# Designing a minibinder against bacterial peptide deformylase

How can a small protein grip a surface that is both acidic and greasy? This site on bacterial peptide deformylase mixes glutamates with nonpolar side chains and exposed loop backbone. Burying a charged or polar group costs it its water, so a binder must supply a partner in return.

Target sequence: MILRIRTYPDPVLRRRAVPVEGVDERIRRLLDDMLETMYAAPGIGLAAPQVGESLRVIVADVSEEKNAPLRMVNPEITWRSQTTAVAEEGCLSLPEIYGEVERPEAVEVRYLDETGAERTLRAEGLLARCLQHEIDHLDGVLFVDRLSPVRRSVLLRRYGKLRRQRTPAKV

Starting binder, 64 residues: NSEDEFFRFLRYLRSKGYKTYLMYRHFKAVFRLVIKDGKGRKFVYEAKKYSELLEYAKEFLASQ

Predicted complex (target, then binder):
């Protein structure tokens, strides 16, 4: 099922998401619906708060064929590289807004998969950036929060203008 | 496969002193590759497939 993507300033995007106690059929359905929603948007990552669920659940797929989905429950970054890179990020919850964000180039993530099994993944490059971006959502952090206050203000003002242009006289 | 070849080529570019950054642009539904040389020049390529970006990156290096 395609879920509704919540956009800034929806309050759900600012809440600290709660851990999942167990991976059951409801959580597996949420993971599948989030993947379908992510692919249709289109995107390479999605966090449960972006679909109105304040749970520590994310999905990602950076493959060109859209055939390597990651399903992550209660993800936790357990290691970050000391090396960082600055690269442009966008977010489905801030349509058409992009900004350059400095992040560690590589991370190690511990999580539960869709079977409830513990996994550890070492990620670098685009995938590492994507996973950090999605995990930030679980803490109520948007990528614009990692920019200077001036740049954040500029981007959010631009977003507000674009948002009004998309919904002129429509209810 | 072409995805593995692309990432191997990016590692090769980095070994030659280039900085490479890969990102996804939701609005255009494309991947964006940025290559920076040691002189501060920036080269930007966009494509839906890593195989297309690989061709651009090979052509970039050949032009150096």
């Amino acid at each position: 099922m395609i879920l509704r993507i919540r956009t800034y300033p929806d309050p759900v995007l600012r809440r600290r998401a709660v851990p999942v106690e167990g991976v059951d059929e409801r959580i597996r359905r949420l993971l599948d619906d989030m993947l379908e929603t992510m692919y249709a948007a289109p995107g390479i990552g999605l966090a449960a708060p972006q679909v109105g669920e304040s749970l520590r659940v994310i999905v990602a797929d950076v493959s060109e064929e859209k055939n390597a989905p990651l399903r992550m429950v209660n993800p936790e970054i357990t290691w970050r590289s000391q090396t960082t890179a600055v690269a442009e990020e966008g977010c489905l919850s801030l349509p058409e807004i992009y900004g350059e964000v400095e992040r560690p180039e590589a991370v190690e993530v511990r999580y539960l998969d869709e079977t409830g099994a513990e996994r550890t993944l070492r990620a670098e490059g685009l995938l590492a950036r994507c996973l950090q971006h999605e995990i930030d959502h679980l803490d109520g952090v948007l990528f614009v929060d990692r920019l200077s206050p001036v740049r954040r203000s500029v981007l959010l003002r631009r977003y507000g203008k674009l948002r009004r242009q998309r919904t002129p006289a429509k209810v | 496969n072409s995805e593995d070849e692309f990432f191997r080529f990016l590692r090769y570019l980095r070994s030659k002193g280039y900085k490479t950054y890969l990102m996804y642009r939701h609005f255009k539904a494309v991947f964006r590759l940025v290559i920076k040389d040691g002189k501060g020049r920036k080269f930007v390529y966009e494509a839906k497939k890593y195989s297309e970006l690989l061709e651009y990156a090979k052509e970039f290096l050949a032009s150096q």

All structures and outcomes here are computed, and none has been confirmed by experiment. Each candidate is built from and compared with the reference, the best design so far. Residues belong to the binder unless marked as the target's.

## Ser2→Asn, Tyr24→Trp, Arg32→Gln

Problem: What happens when the first strand gains a larger ring and two polar residues change?

Solution: The candidate is expected to be a weaker binder. Trp24 adds a hydrogen bond to the target's Pro42 backbone, but Asn2 loses the hydrogen bond to target Glu64, and neutral Gln32 loses the salt bridge to target Glu88. The losses may outweigh the gain.

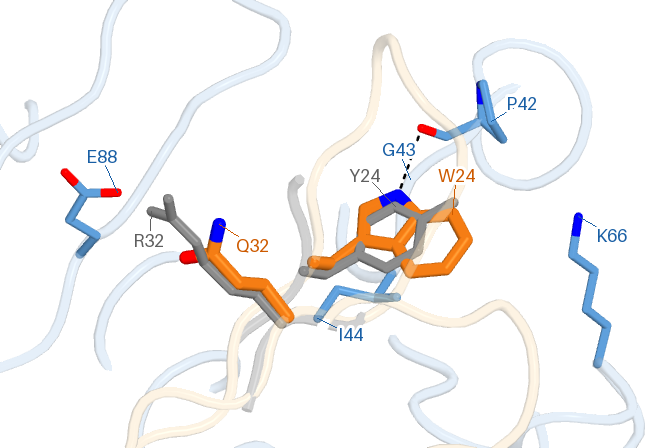
Tyr24→Trp and Arg32→Gln near target Pro42, Ile44 and Glu88, with old side chains gray, new ones orange and target residues blue. Throughout, dashed lines are the polar contacts of just the one model drawn; only those that persist from model to model count as bonds in the text.

## Phe6→Leu, Arg11→Lys, Arg25→Val

Problem: How do two first-helix substitutions and a smaller, uncharged strand residue fare?

Solution: They are predicted to boost binding, and this becomes the reference. Positions 6 and 11 make no lasting contact, and Val25 gives up arginine's salt bridge to target Glu88. Elsewhere, Lys36 pairs with target Glu100 and Tyr24 reaches target Pro42, so the interface may settle more favorably overall.

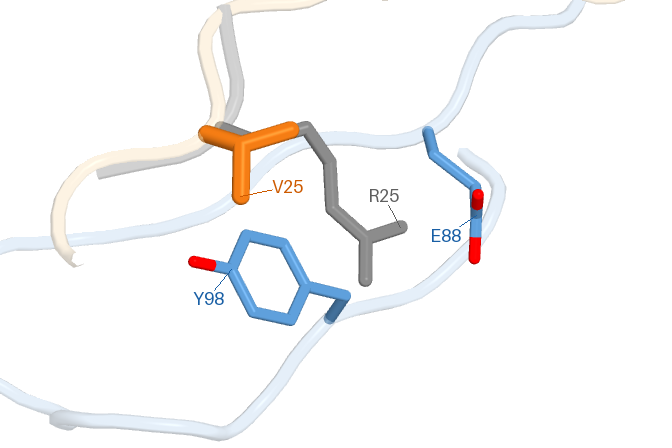
Arg25→Val beside target Glu88 and Tyr98.

## Glu3→Met, Arg8→His, Lys49→Arg

Problem: What if the first helix loses two charges while a loop keeps its own?

Solution: Expect a much weaker binder. Met3 settles against target Val62, and position 49 shifts its salt bridge from target Glu65 to Glu64. Position 8 makes no stable contact either way. These changes do not explain so large a drop.

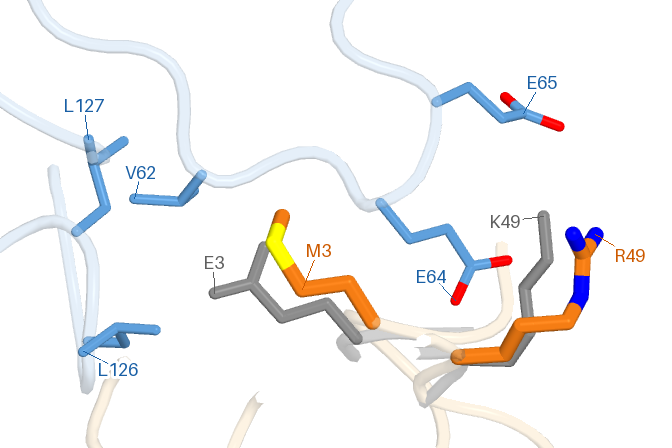
Lys49→Arg and Glu3→Met near target Val62, Glu64 and Glu65.

## Leu22→Phe, Phe31→Trp, Lys49→Ala

Problem: Do two bulkier strand residues and a trimmed loop residue suit the site?

Solution: This set is predicted to diminish binding sharply, and the complex cannot be modelled reliably. In the reference, Phe31 lies against target Glu64 and Leu126, with Leu22 also near that leucine. Larger rings may crowd this spot, while alanine cannot keep Lys49's salt bridge.

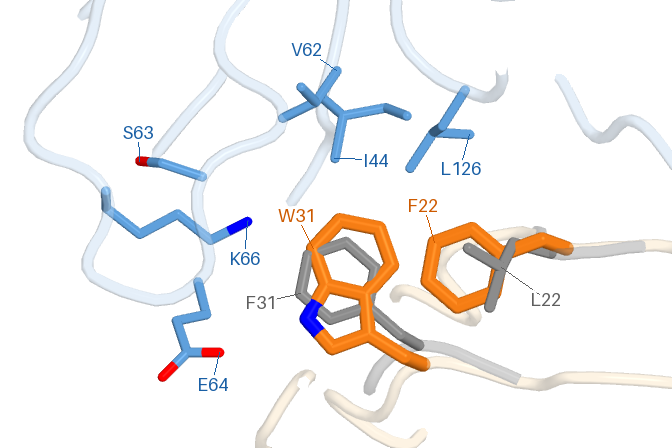
Phe31→Trp and Leu22→Phe near target Glu64 and Leu126.

## Phe7→Trp, Lys36→Leu, Lys49→Tyr

Problem: What follows from enlarging a helix ring and replacing two lysines?

Solution: A far weaker binder is expected, with no dependable placement. Phe7 rests against target Glu124 in the reference, while the lysines pair with target Glu100 and Glu65. Removing both charges plausibly hurts on an acidic surface.

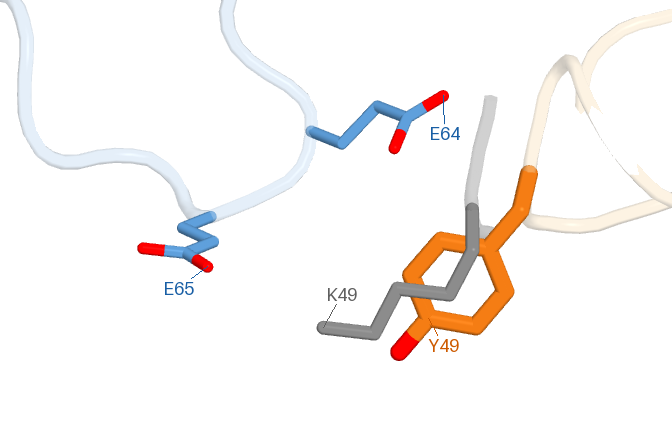
Lys49→Tyr beside target Glu64 and Glu65.

## Tyr24→His, Lys48→Asp, Ser51→Met

Problem: How does a smaller ring fare alongside a charge reversal and a longer side chain?

Solution: The combination is predicted to diminish binding greatly, leaving the pose uncertain. Histidine may cover the target's Pro42, Gly43 and Ile44 less well than tyrosine. Positions 48 and 51 only graze target Glu64 in the reference, but Asp48 could repel it.

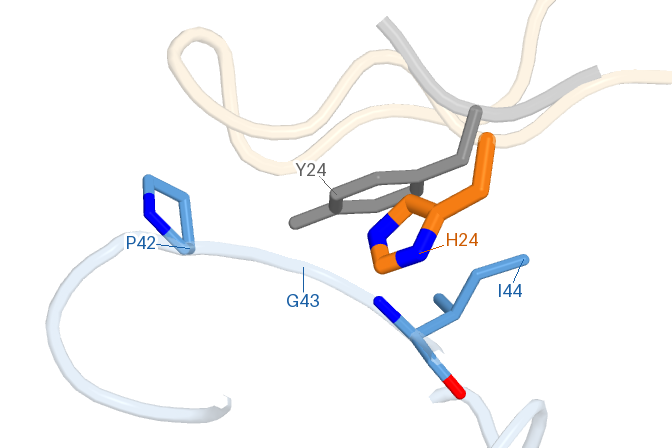
Tyr24→His, laid onto the reference pose, beside target Pro42, Gly43 and Ile44.

## Thr20→Trp, Val25→Ile, Lys48→Asn

Problem: What about extra bulk on the first strand and a neutral loop residue?

Solution: The candidate is expected to bind much more weakly. Position 20 stays off the target, while 25 and 48 still just brush target Tyr98 and Glu64, respectively. The contacts offer no explanation.

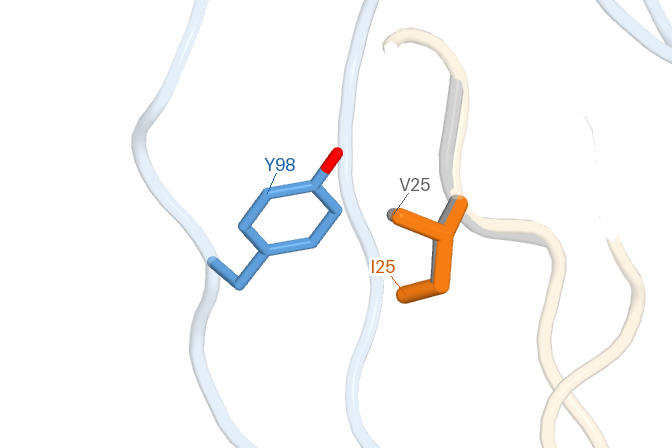
Val25→Ile beside target Tyr98.

## Tyr21→Gln, Leu22→Tyr, Phe27→Ile

Problem: What comes of redistributing the rings along the first strand and its loop?

Solution: This is predicted to diminish binding. Gln21 hydrogen-bonds to the target's Glu88 backbone and Glu100, and Tyr22 to its Leu126 backbone. However, packing fades between position 27 and target Tyr98, Tyr24 and target Pro42, and His26 and target Gly90. Asp4 also nears the like-charged target Glu124. New hydrogen bonds apparently fail to compensate.

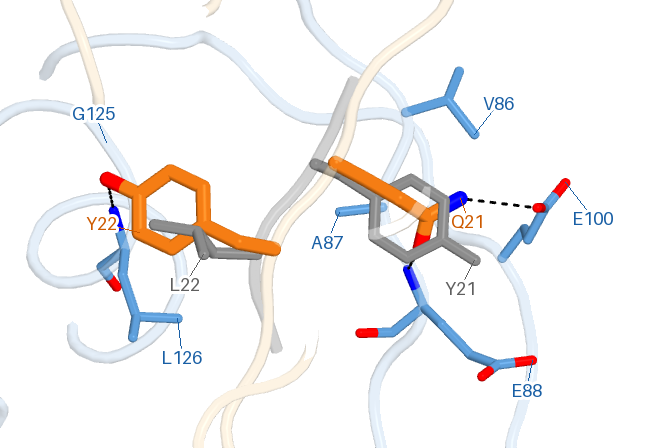
Tyr21→Gln and Leu22→Tyr near target Glu88, Glu100 and Leu126.

## Lys19→Arg, Leu22→Val, Lys49→Arg

Problem: Do two arginines and a shorter strand residue change anything?

Solution: The result is expected to be a stronger binder and becomes the reference. Position 19 stays off the target and Val22 remains marginal. Arg49 now pairs with both target Glu64 and Glu65, as its broad guanidinium group allows. That may help, though the same substitution appeared earlier in a poor candidate.

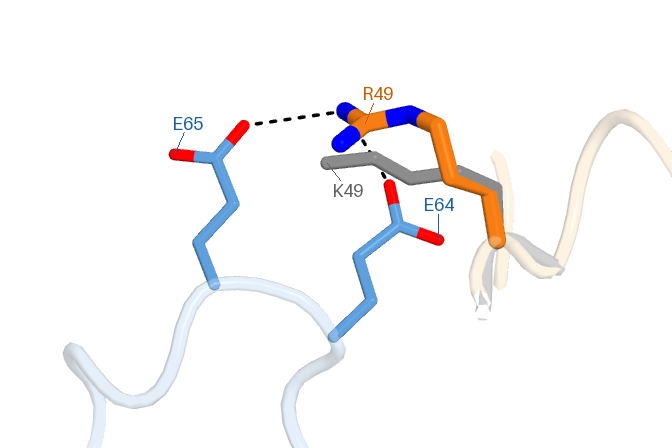
Lys49→Arg beside target Glu64 and Glu65.

## Glu3→Met, Phe27→Arg, Glu46→Asp

Problem: What if a loop ring becomes a charge and two glutamates are replaced?

Solution: These substitutions are predicted to boost binding, giving a new reference. Phe27 had been only skimming target Tyr98, whereas Arg27 forms a salt bridge with target Glu96. Met3 adds nonpolar contact with target Val62, and position 46 makes no lasting contact. Either gain could contribute. With Met3 and Arg49 both retained, Arg8→His becomes the suspect in their earlier setback.

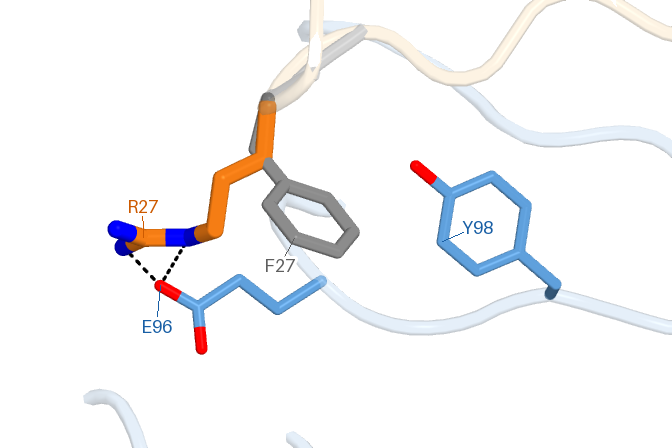
Phe27→Arg beside target Glu96 and Tyr98.

## Ala29→Val, Lys36→Arg, Tyr50→Phe

Problem: How do three conservative substitutions fare together?

Solution: A weaker binder is expected. Val29 meets target Pro42 more fully and Arg36 keeps the bridge to target Glu100. But Phe50, lacking a hydroxyl, loses the hydrogen bond to the target's Val62 backbone, and His26 slips from target Gly90, Cys91 and Tyr98. Either loss could matter.

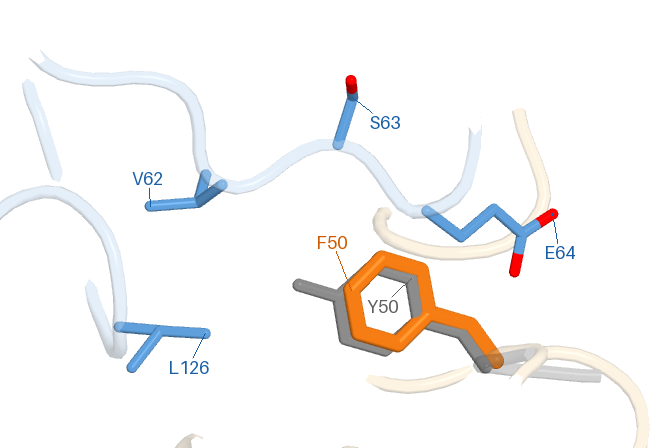
Tyr50→Phe near target Val62 and Glu64.

## Ala29→Phe, Lys36→Leu, Arg49→Gly

Problem: What results from adding a strand ring and removing two positive charges?

Solution: The set is predicted to diminish binding severely, and no trustworthy pose emerges. Leucine and glycine cannot sustain the bridges to target Glu100, Glu64 and Glu65. Phe29 might also crowd target Pro42.

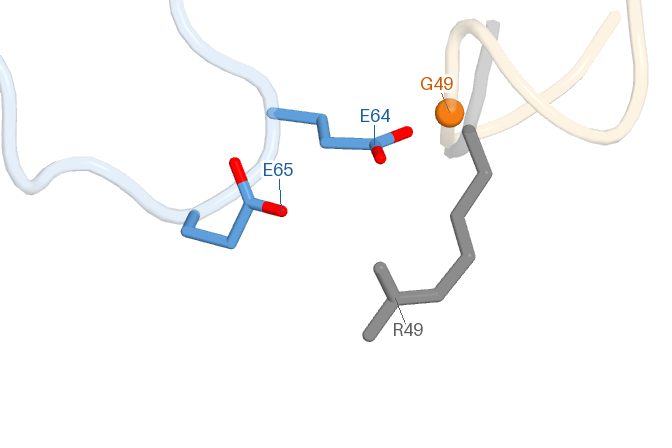
Arg49→Gly beside target Glu64 and Glu65.

## Met23→Arg, Arg49→Tyr, Tyr50→Ala

Problem: What if an arginine moves to the first strand and a tyrosine shifts one place?

Solution: This candidate is expected to be a much weaker binder. Arg23 keeps methionine's packing and adds a bridge to target Glu88, though Tyr21 loses its hydrogen bond there. Tyr49 forfeits the bridges to target Glu64 and Glu65, and Ala50 keeps only a backbone hydrogen bond to that Glu64. The loosened hold on this loop probably dominates.

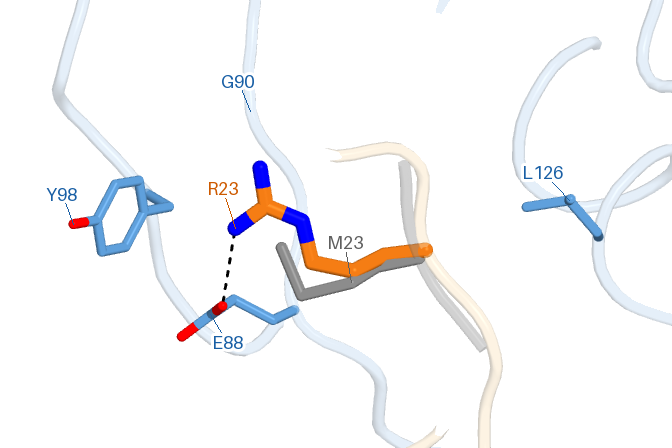
Met23→Arg near target Glu88 and Tyr98.

## Ser2→His, His26→Leu, Tyr50→Phe

Problem: How does the binder respond to losing two hydroxyls and making a loop greasier?

Solution: The changes are predicted to diminish binding. Leu26 preserves histidine's contacts with target Gly90, Cys91, Leu92 and Tyr98. His2 loses the hydrogen bond to target Glu64, and Phe50 again loses the one to target Val62, making those two the likelier causes.

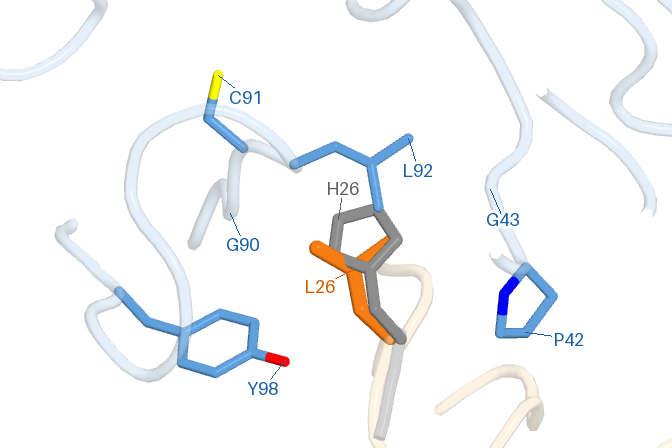
His26→Leu near target Gly90, Cys91, Leu92 and Tyr98.

## Val22→Leu, Phe31→Lys, Arg49→Lys

Problem: What happens when two starting residues return and a strand ring becomes lysine?

Solution: Expect a far weaker binder, with an uncertain pose. Leu22 and Lys49 were tolerated in earlier references, so suspicion falls on Lys31, which would put a charge where a ring covered target Leu126.

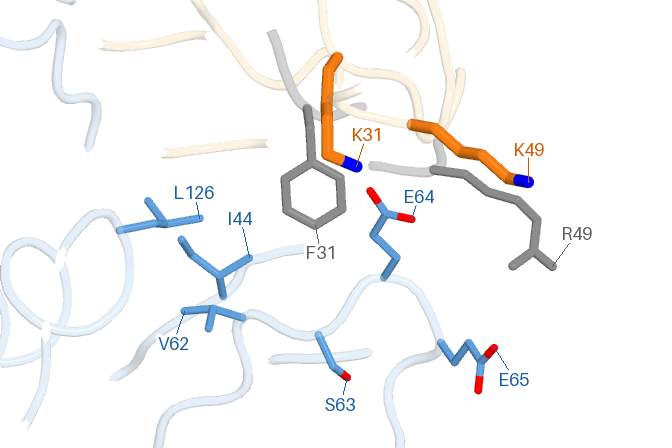
Phe31→Lys and Arg49→Lys near target Glu64, Glu65 and Leu126.

## Ala29→Asp, Phe31→Ala, Ser51→Gly

Problem: What do an added acid and two smaller residues do?

Solution: They are predicted to diminish binding strongly, and the placement is unreliable. Ala31 may leave a gap beside target Leu126, Asp29 would bring charge near nonpolar target Pro42, and Gly51 could loosen the second helix.

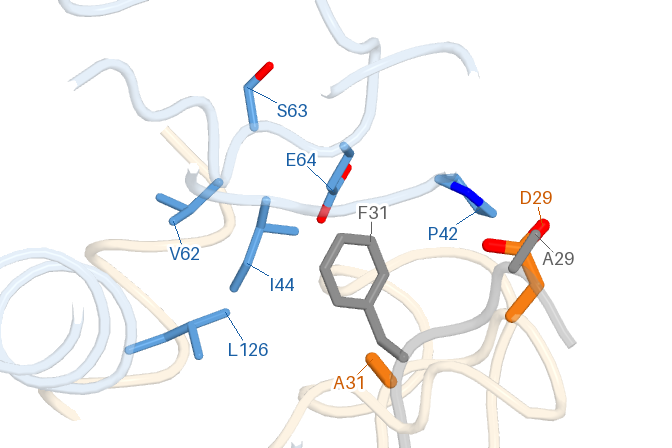
Phe31→Ala and Ala29→Asp near target Pro42, Glu64 and Leu126.

## Tyr21→Asn, Lys42→His, Tyr50→Met

Problem: How does replacing two tyrosines and a third-strand lysine turn out?

Solution: A much weaker binder is expected, without a credible pose. Lys42 only grazes target Glu88 in the reference, whereas the tyrosines both pack and hydrogen-bond, Tyr21 at target Glu88 and Tyr50 around target Val62 and Glu64. Their replacements probably cannot do both jobs.

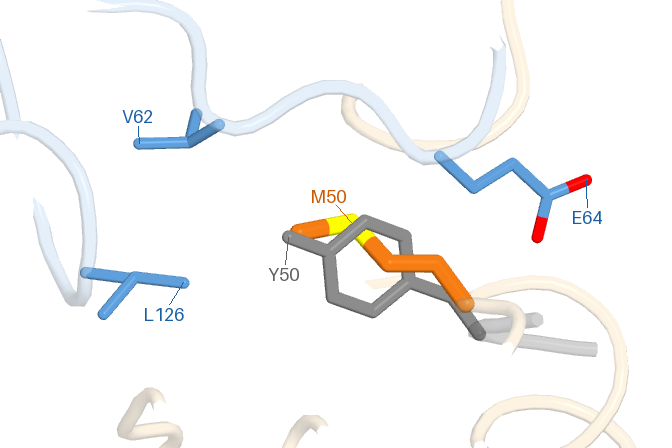
Tyr50→Met near target Val62, Glu64 and Leu126.

## What this target wants from a binder

The best design is the reference established by Glu3→Met, Phe27→Arg and Glu46→Asp. It also carries Phe6→Leu, Arg11→Lys, Lys19→Arg, Leu22→Val, Arg25→Val and Lys49→Arg. It has a confidently modelled interface and is expected to be a much stronger binder than the start.

Final sequence: NSMDELFRFLKYLRSKGYRTYVMYVHRKAVFRLVIKDGKGRKFVYDAKRYSELLEYAKEFLASQ

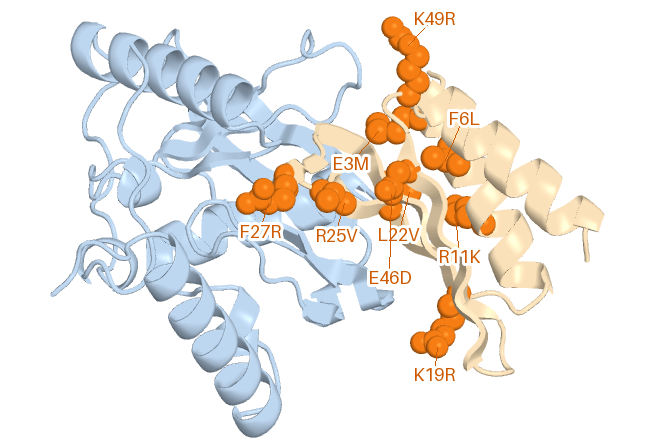
The final complex, with the target pale blue, the binder pale orange and side chains that differ from the start as orange spheres.

Because substitutions came in groups, individual roles remain inferences. The predictions favor positive side chains facing the target's acids: Arg49 at Glu64 and Glu65, Arg27 at Glu96, Lys36 at Glu100 and Arg14 at Glu105. They also favor hydroxyls that hydrogen-bond, with Ser2 at target Glu64, Tyr21 at target Glu88 and Tyr50 at the target's Val62 backbone.

For packing, they favor Phe31 against target Leu126, Tyr24 over target Pro42 to Ile44, His26 along target Gly90 to Leu92, Met23 against target Glu88 and Tyr98, and Met3 at target Val62. They disfavor resizing or charging position 31, neutralizing 36 or 49, replacing Tyr50, and adding hydrogen bonds or salt bridges at the expense of established contacts.